Designing a nanobody against a Xanthomonas YezG family immunity protein

The target is a YezG family immunity protein from Xanthomonas: MKSDNEIYNEIASILVDAAPADAEKLKINAEMKHGDDHCKSVYYYENKDGHEDWFIPNGKDINEKIMDLLIDLRRYFRLNNLFKDGSPWVAISMVIDINKSKVYSDFFYE

The starting nanobody, numbered sequentially along its chain: QVQLVESGGGLVQTGGSLRLSCAASGRTDSLVSMGWFRQAPGKEREFVSSILLSSGITFYANSVKGRFTISRDNAKNTVYLQMNSLKAEDTAVYYCAASGRFLIDPREAEEYDYWGQGTQVTVSS

Computed backbone of the complex, before any changes:
């Protein structure tokens, strides 16, 4: 089973490859219901020149790949008793700082 | 119930600055995000900026990037919009909006639960 850090790093790697080449920071908002069969995502980037915009990831099946990784992340939380009040989160907002090689996330319940 | 009250609008010359405030009251502990929209006469309401209250993650419309900054003071249940380098095309009524649910796309005005009455910003040359 992958660790949470391995999952974050895989998400970051996919999004860096799918984003505009000059991006320095990426943001993703993703919503999964309580099941493992639905994920909606929007994506946003910032570059060094202060340009910021929403983008459609370059590549096929990016949303599906992200959904599979978020399913794995939610499984990791379940197996490690990391859910708030025992209920799984249904959405994530995640920031990838490419220059600092850091990932930040915020989870939303119910 | 949440009530939103905007302030800080006014008349300003091109290149000037204004700071808008939006104070939230009521059941503010249920809020997840807050943001700003604007509407010019004869135009549709458009997204300006939003912020996730828990983490401070922000989003901006392309037309305001580098000129506008959204910020929060969670202790005061208030968000701010600092508007610099104002242009004539920034003239609009600015509305504060808030949601008690996570919004996957903060640009979608119809997804926000609460709205203020608006504050007029007029930029003249």

Every structure and outcome here, and so everything said about binding, comes from computational prediction rather than measurement.

1. What happens when the binder takes V to L at position 32, in CDR1, and L to Q at position 103, in CDR3? It scores far below the starting design, which remains the parent. L32 meets the target's F108 as valine did, and Q103, like leucine, only grazes the target's N29. The binder's F102 shifts from the target's S93 toward A30 and E31, and its K65 nears the target's K27. Those like charges may repel, but neither mutation can be singled out.

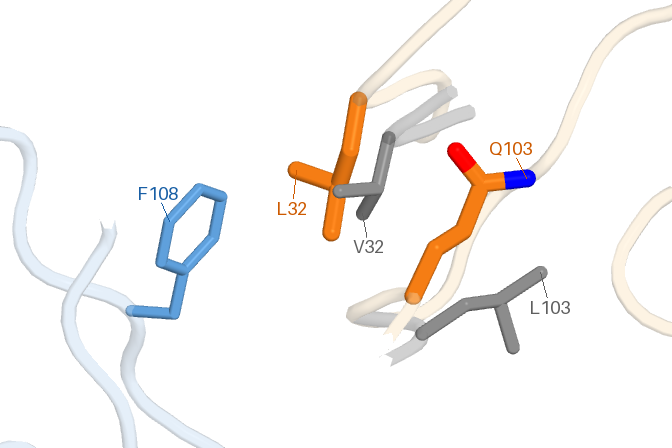
V to L at position 32 and L to Q at position 103, with old side chains gray, new ones orange and the target's F108 blue. Throughout, dashed lines are the polar contacts of just the one model drawn; a bond that most other predictions lack is treated as absent in the text.

2. How does R to P at position 107, in CDR3, fare? It comes out far behind in the prediction. The parent's arginine lies against the target's W54, whereas the variant cannot be placed reliably. Proline lacks that reach and constrains the backbone, and either could matter.

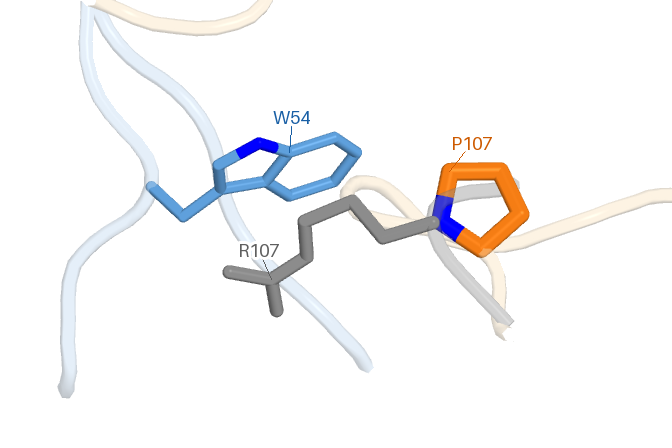
R to P at position 107, laid onto the parent's pose, with the target's W54.

3. What about combining V to I at position 32 with three CDR3 mutations, F to L at position 102, D to E at position 105 and R to T at position 107? The result scores far below the parent, and its position on the target is uncertain. The binder's F102 had covered the target's N29, A91, S93 and F108. Losing that broad ring is a plausible cost, though this round cannot separate it from the other changes.

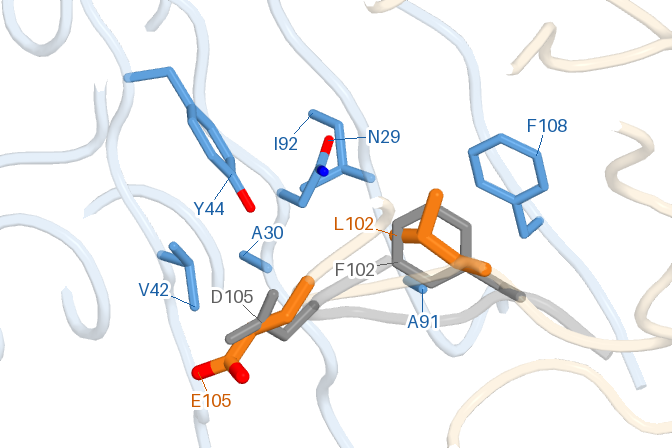
F to L at position 102 and D to E at position 105, with target residues including N29, V42, A91 and F108.

4. Where do we land with V to A at position 32, I to L at position 57 in CDR2, D to N at position 105 and P to D at position 106? Far behind in the prediction, with no trustworthy model of the complex. In the parent, I57 rests on the target's S93 and V95, while D105 and P106 only skim the surface. Reshaping that contact or removing the loop's stiff proline might be responsible.

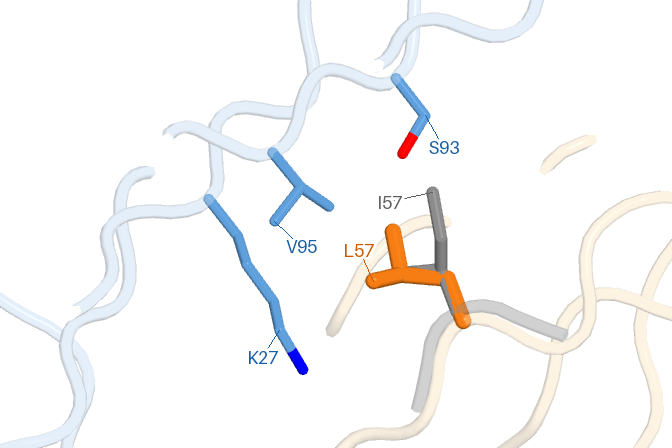
I to L at position 57, laid onto the parent's pose, with the target's K27, S93 and V95.

5. And if V to A at position 32 is paired with I to L at position 104, in CDR3? This design comes out ahead in the prediction and becomes the parent. A32 loses steady contact with the target's F108. L104 keeps the backbone hydrogen bond to the target's N29 and the packing against N29, K40, S41 and V42, and adds A30. The binder's F102 trades the target's S93 for A30, E31 and I92. CDR3 may sit more snugly on these strands, but the credit belongs to the pair.

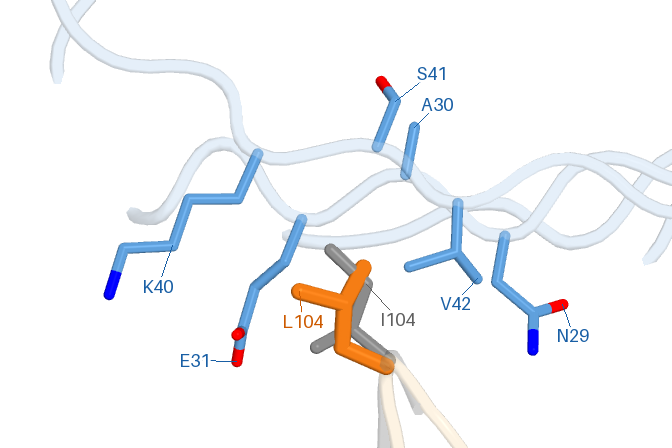
I to L at position 104, with the target's N29, A30, E31, K40, S41 and V42.

6. What does R to Y at position 107 do? It scores below the parent. Where arginine touched the target's W54, tyrosine lies against Y44 and hydrogen bonds to E52, and the binder's D105 gains a bond to Y44. However, hydrogen bonds from the binder's S55 to the target's D106 and from its Y60 backbone to Y44 disappear, as does its F59's contact with W54. The local gains seem to be outweighed by losses elsewhere.

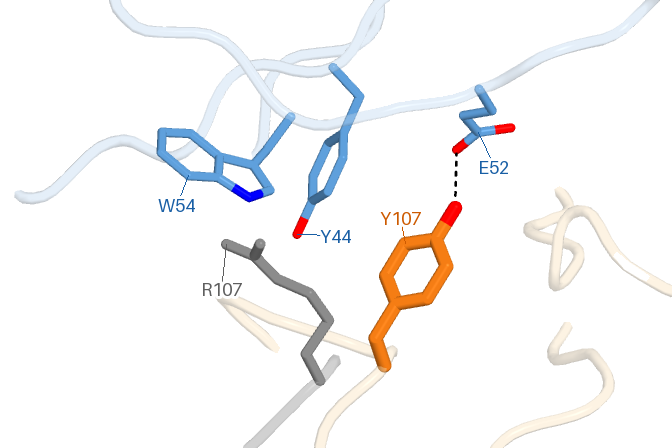
R to Y at position 107, with the target's Y44, E52 and W54.

7. How does the design respond to S to T at position 99, in CDR3? It scores above the parent and takes its place. Neither residue touches the target steadily. The binder's framework residue N62 gains the target's H51, while its F59 leaves W54 and its L104 leaves A30. These shifts offer no clear explanation, although threonine's extra methyl group might steady the loop.

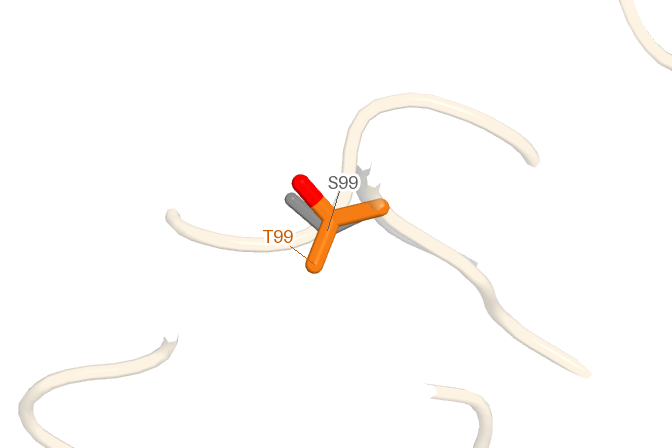
S to T at position 99, with no target residue close enough to draw.

8. Next door, what comes of G to N at position 100? The prediction is about level, and the parent stays. Glycine has no steady target contact, and asparagine merely brushes the target's F108, apparently too lightly to matter.

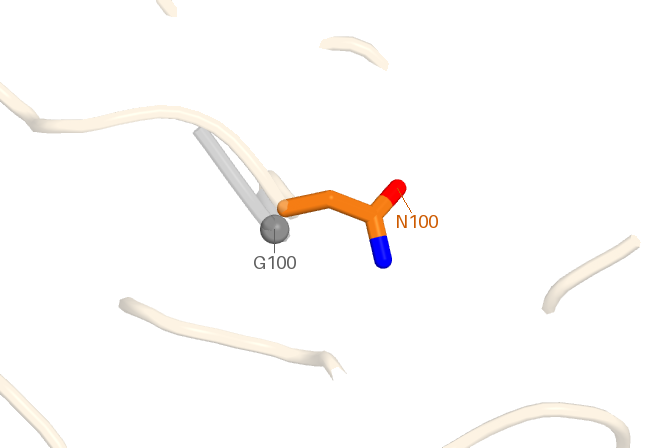
G to N at position 100, with no target residue close enough to draw.

9. What if CDR2 takes L to I at position 52 and I to V at position 57, while CDR3 takes D to H at position 105 and P to D at position 106? The variant falls far behind in the prediction and has no dependable placement. In the parent, I57 meets the target's S93 and V95, D105 its V42 and P106 its W54, while L52 is only lightly engaged. As in round 4, positions 57, 105 and 106 change together, so their effects remain entangled.

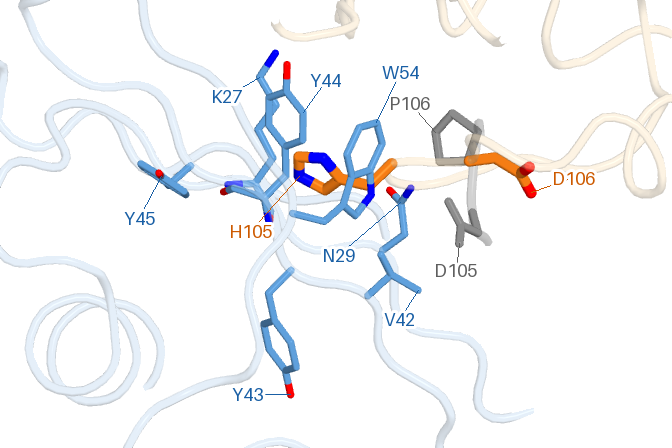
D to H at position 105 and P to D at position 106, laid onto the parent's pose, with target residues including V42, Y44 and W54.

10. How does P to I at position 106 work alongside R to Y at position 107? The pair scores far below the parent. Both original residues lean on the target's W54, and the new complex is too uncertain to read. Tyrosine alone cost less in round 6, on an earlier parent, which suggests that the proline helps shape the loop.

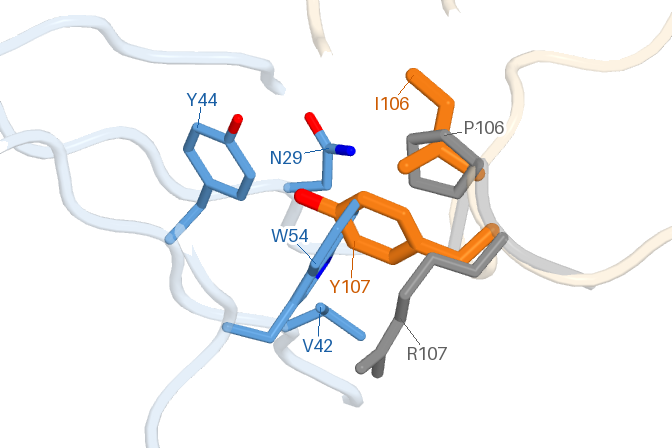
P to I at position 106 and R to Y at position 107, laid onto the parent's pose, with the target's N29, V42, Y44 and W54.

11. In CDR2, what follows from S to Y at position 54? The design comes out behind in the prediction. Serine hydrogen bonds to the target's D106, but tyrosine finds no steady partner. The binder's S55 also loses its bond to D106, although its I57 gains the target's K27. A bulky ring probably disturbs the loop's polar approach to that aspartate.

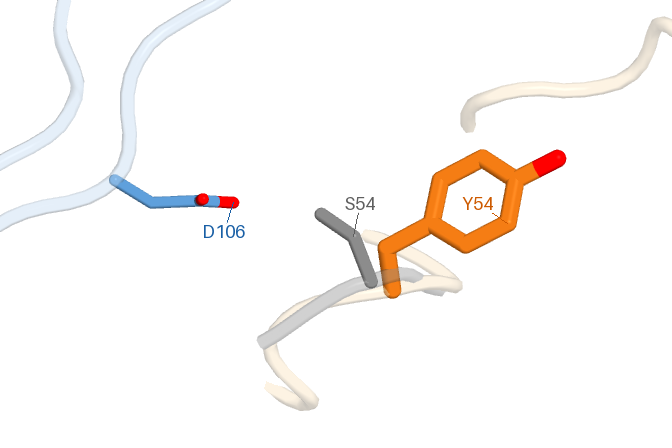
S to Y at position 54, with the target's D106.

12. What is the effect of S to A at position 55, in CDR2, with L to K at position 104? Together they score far below the parent. A55 still touches the target's D106 but has no hydroxyl to bond with it. K104 retains the backbone bond to the target's N29, yet no longer nestles against N29 or S41, and it brings a positive charge beside the target's K40. Either mutation could account for the drop.

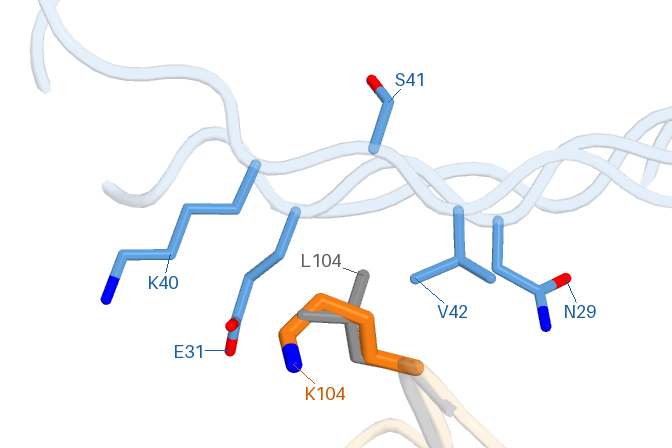
L to K at position 104, with the target's N29, E31, K40, S41 and V42.

13. What do we get from A to F at position 32 and R to F at position 107? A design far behind in the prediction. F32 presses against the target's F108, which alanine only grazed, and F107 meets Y44 instead of W54. The binder's S55 backbone gains a bond to the target's D106, but its S54 loses one. Its D105 trades packing with the target's V42 for a bond to Y44, and its F47 leaves W54. This mixed exchange does not explain so large a fall.

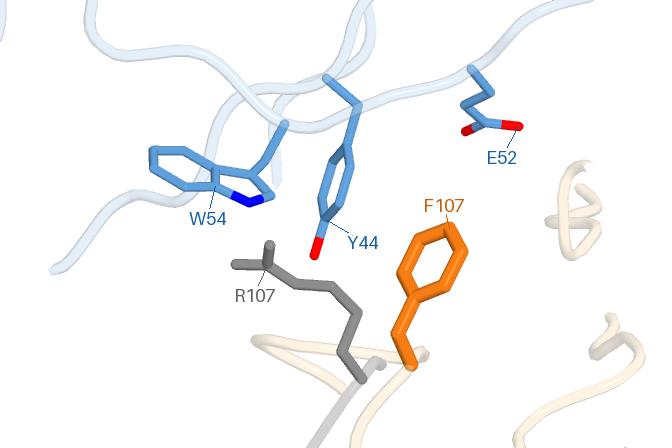
R to F at position 107, with the target's Y44, E52 and W54.

14. What does A to E at position 109, in CDR3, change? Very little: it scores about the same, and the parent is kept. Neither residue has a steady target contact, so the added charge probably faces solvent.

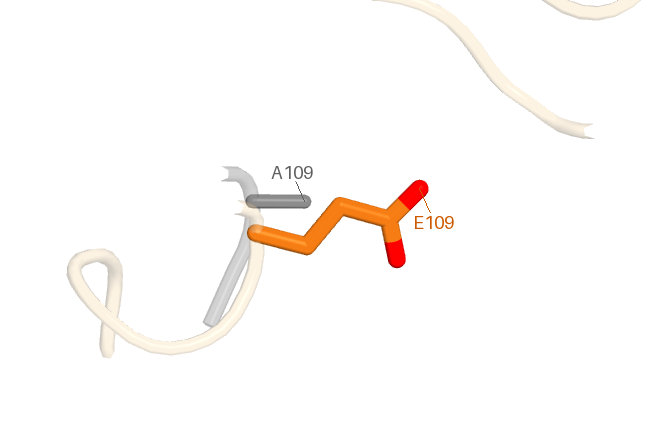
A to E at position 109, with no target residue close enough to draw.

15. How about F to I at position 102? It scores far below the parent. Phenylalanine spans the target's N29, A30, E31, A91, I92 and F108, and with isoleucine the prediction settles on no reliable complex. Both are hydrophobic, so the ring's size and flat shape appear to matter.

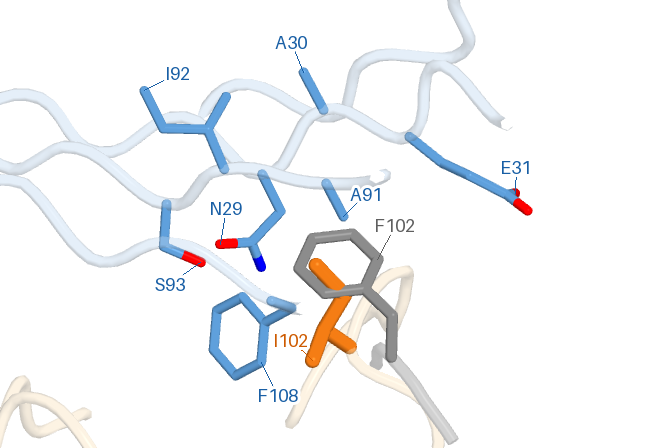
F to I at position 102, with the target's N29, A30, E31, A91, I92, S93 and F108.

16. What results from S to K at position 30 in CDR1, S to N at position 54, F to Y at position 59 in CDR2 and R to Y at position 107? The combination comes out ahead in the prediction, and all four pass into the new parent. Position 30 stays clear of the target, and N54 gives up serine's bond to the target's D106, while the binder's L52 and S55 backbone gain contacts there. Y59 stays against the target's K27 and swaps packing with Y44 for a hydrogen bond to N29. Y107 leaves the target's W54 to meet Y44 and bond to E52, and the binder's K65 bonds to the target's G50 backbone. Since Y107 alone fell behind in round 6, its value may depend on its neighbors, perhaps Y59 making room at Y44.

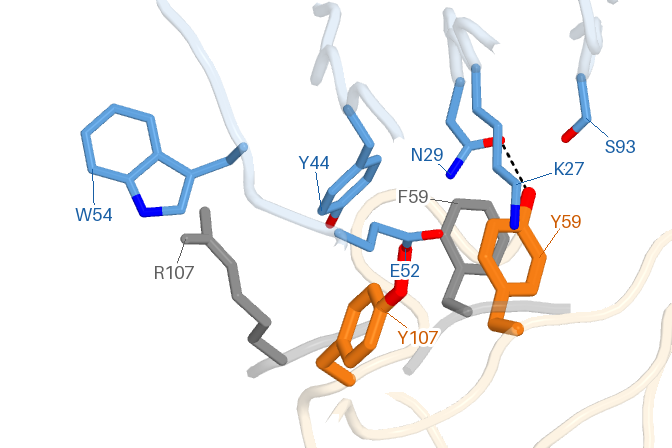
F to Y at position 59 and R to Y at position 107, with target residues including K27, N29, Y44 and E52.

17. What happens with Y to E at position 59 and Y to F at position 107? The variant scores below the parent. E59 forms a salt bridge with the target's K27, but loses the bond to N29 and sits near the like charge of E52. F107 keeps the target's Y44 but cannot bond to E52. The binder's N54 gains a bond to the target's D106, while its S55 and T58 lose backbone bonds to D106 and K27, respectively. The salt bridge seemingly cannot repay these losses.

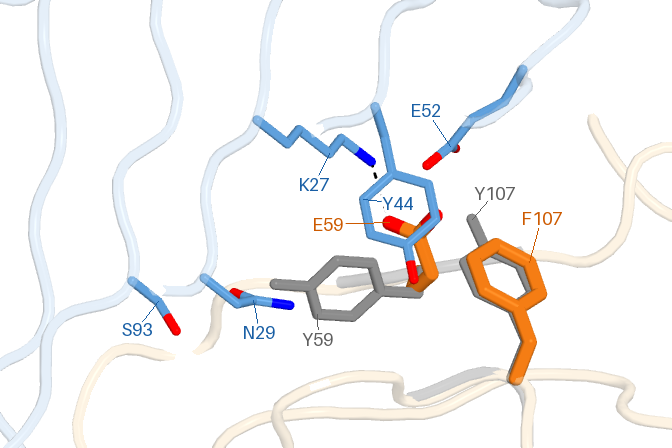
Y to E at position 59 and Y to F at position 107, with the target's K27, N29, Y44, E52 and S93.

18. And Y to D at position 107? It lands far behind in the prediction, with its placement in doubt. Aspartate has no ring to lay against the target's Y44, and it would put a negative charge near E52, tyrosine's hydrogen-bond partner. Both probably count against it.

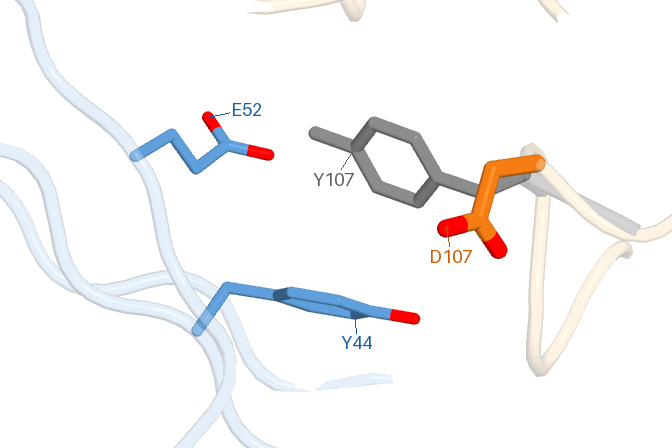
Y to D at position 107, laid onto the parent's pose, with the target's Y44 and E52.

19. What does F to Y at position 102 bring? It scores far below the parent. Tyrosine keeps phenylalanine's contacts and adds hydrogen bonds to the target's S93 and the backbone of A30 and I92. Yet the binder loses the backbone bonds from S55 to the target's D106 and from L103 to N29, along with P106's packing against Y44. Accommodating the hydroxyl may displace the loops, and burying it costs its bonds with water.

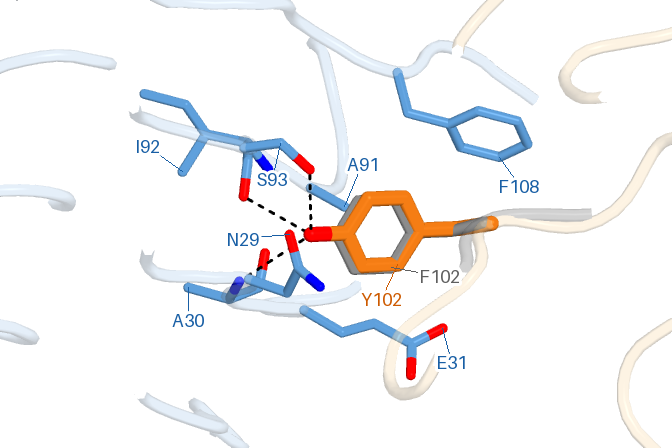
F to Y at position 102, with the target's N29, A30, E31, A91, I92, S93 and F108.

The best design is that of round 16, which scores far above the start and has a confidently predicted interface. It carries K30, A32, N54, Y59, T99, L104 and Y107: QVQLVESGGGLVQTGGSLRLSCAASGRTDKLASMGWFRQAPGKEREFVSSILLNSGITYYANSVKGRFTISRDNAKNTVYLQMNSLKAEDTAVYYCAATGRFLLDPYEAEEYDYWGQGTQVTVSS

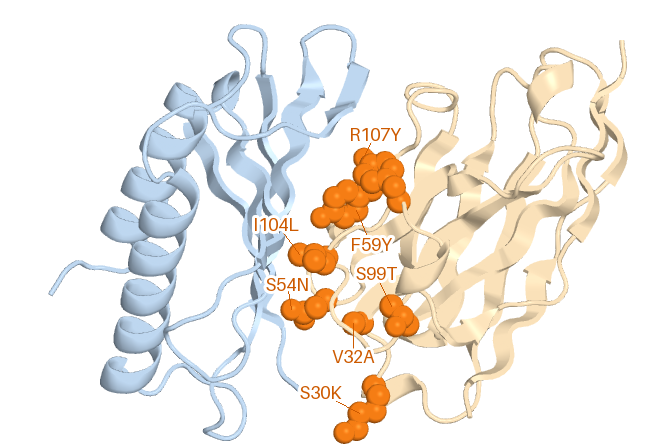
The final complex, with the target pale blue, the binder pale orange and side chains that differ from the start as orange spheres.

What, then, does this target want from a binder? The predictions favor a CDR3 that lies closely along its strands. Binder position 102 calls for phenylalanine, covering the target's N29 to E31, A91, I92 and F108. Leucine suits position 104, against the target's K40 to V42, with the backbone at positions 103 and 104 bonded to N29. The binder's D105, P106 and Y107 gather around the target's Y44, and Y107 also bonds to E52, though that tyrosine is favored only in combination.

In CDR2, the favored design offers the S55 hydroxyl to the target's D106, the hydrophobic I57 to S93 and V95, and the T58 backbone and Y59 to K27, with Y59's hydroxyl reaching N29. In the framework, N62 bonds to the target's H51, and K65 forms salt bridges with E46 and E52. Threonine is preferred to serine at position 99, and a small alanine at position 32 accompanies the best results.

The predictions argue against isoleucine or tyrosine at position 102, proline or aspartate at position 107 and tyrosine at position 54. Replacing P106 or placing lysine at position 104 also looks risky, though both are tried only alongside other mutations. Above all, they favor preserving the fit of the whole interface, since a new hydrogen bond or salt bridge can come at the price of contacts elsewhere.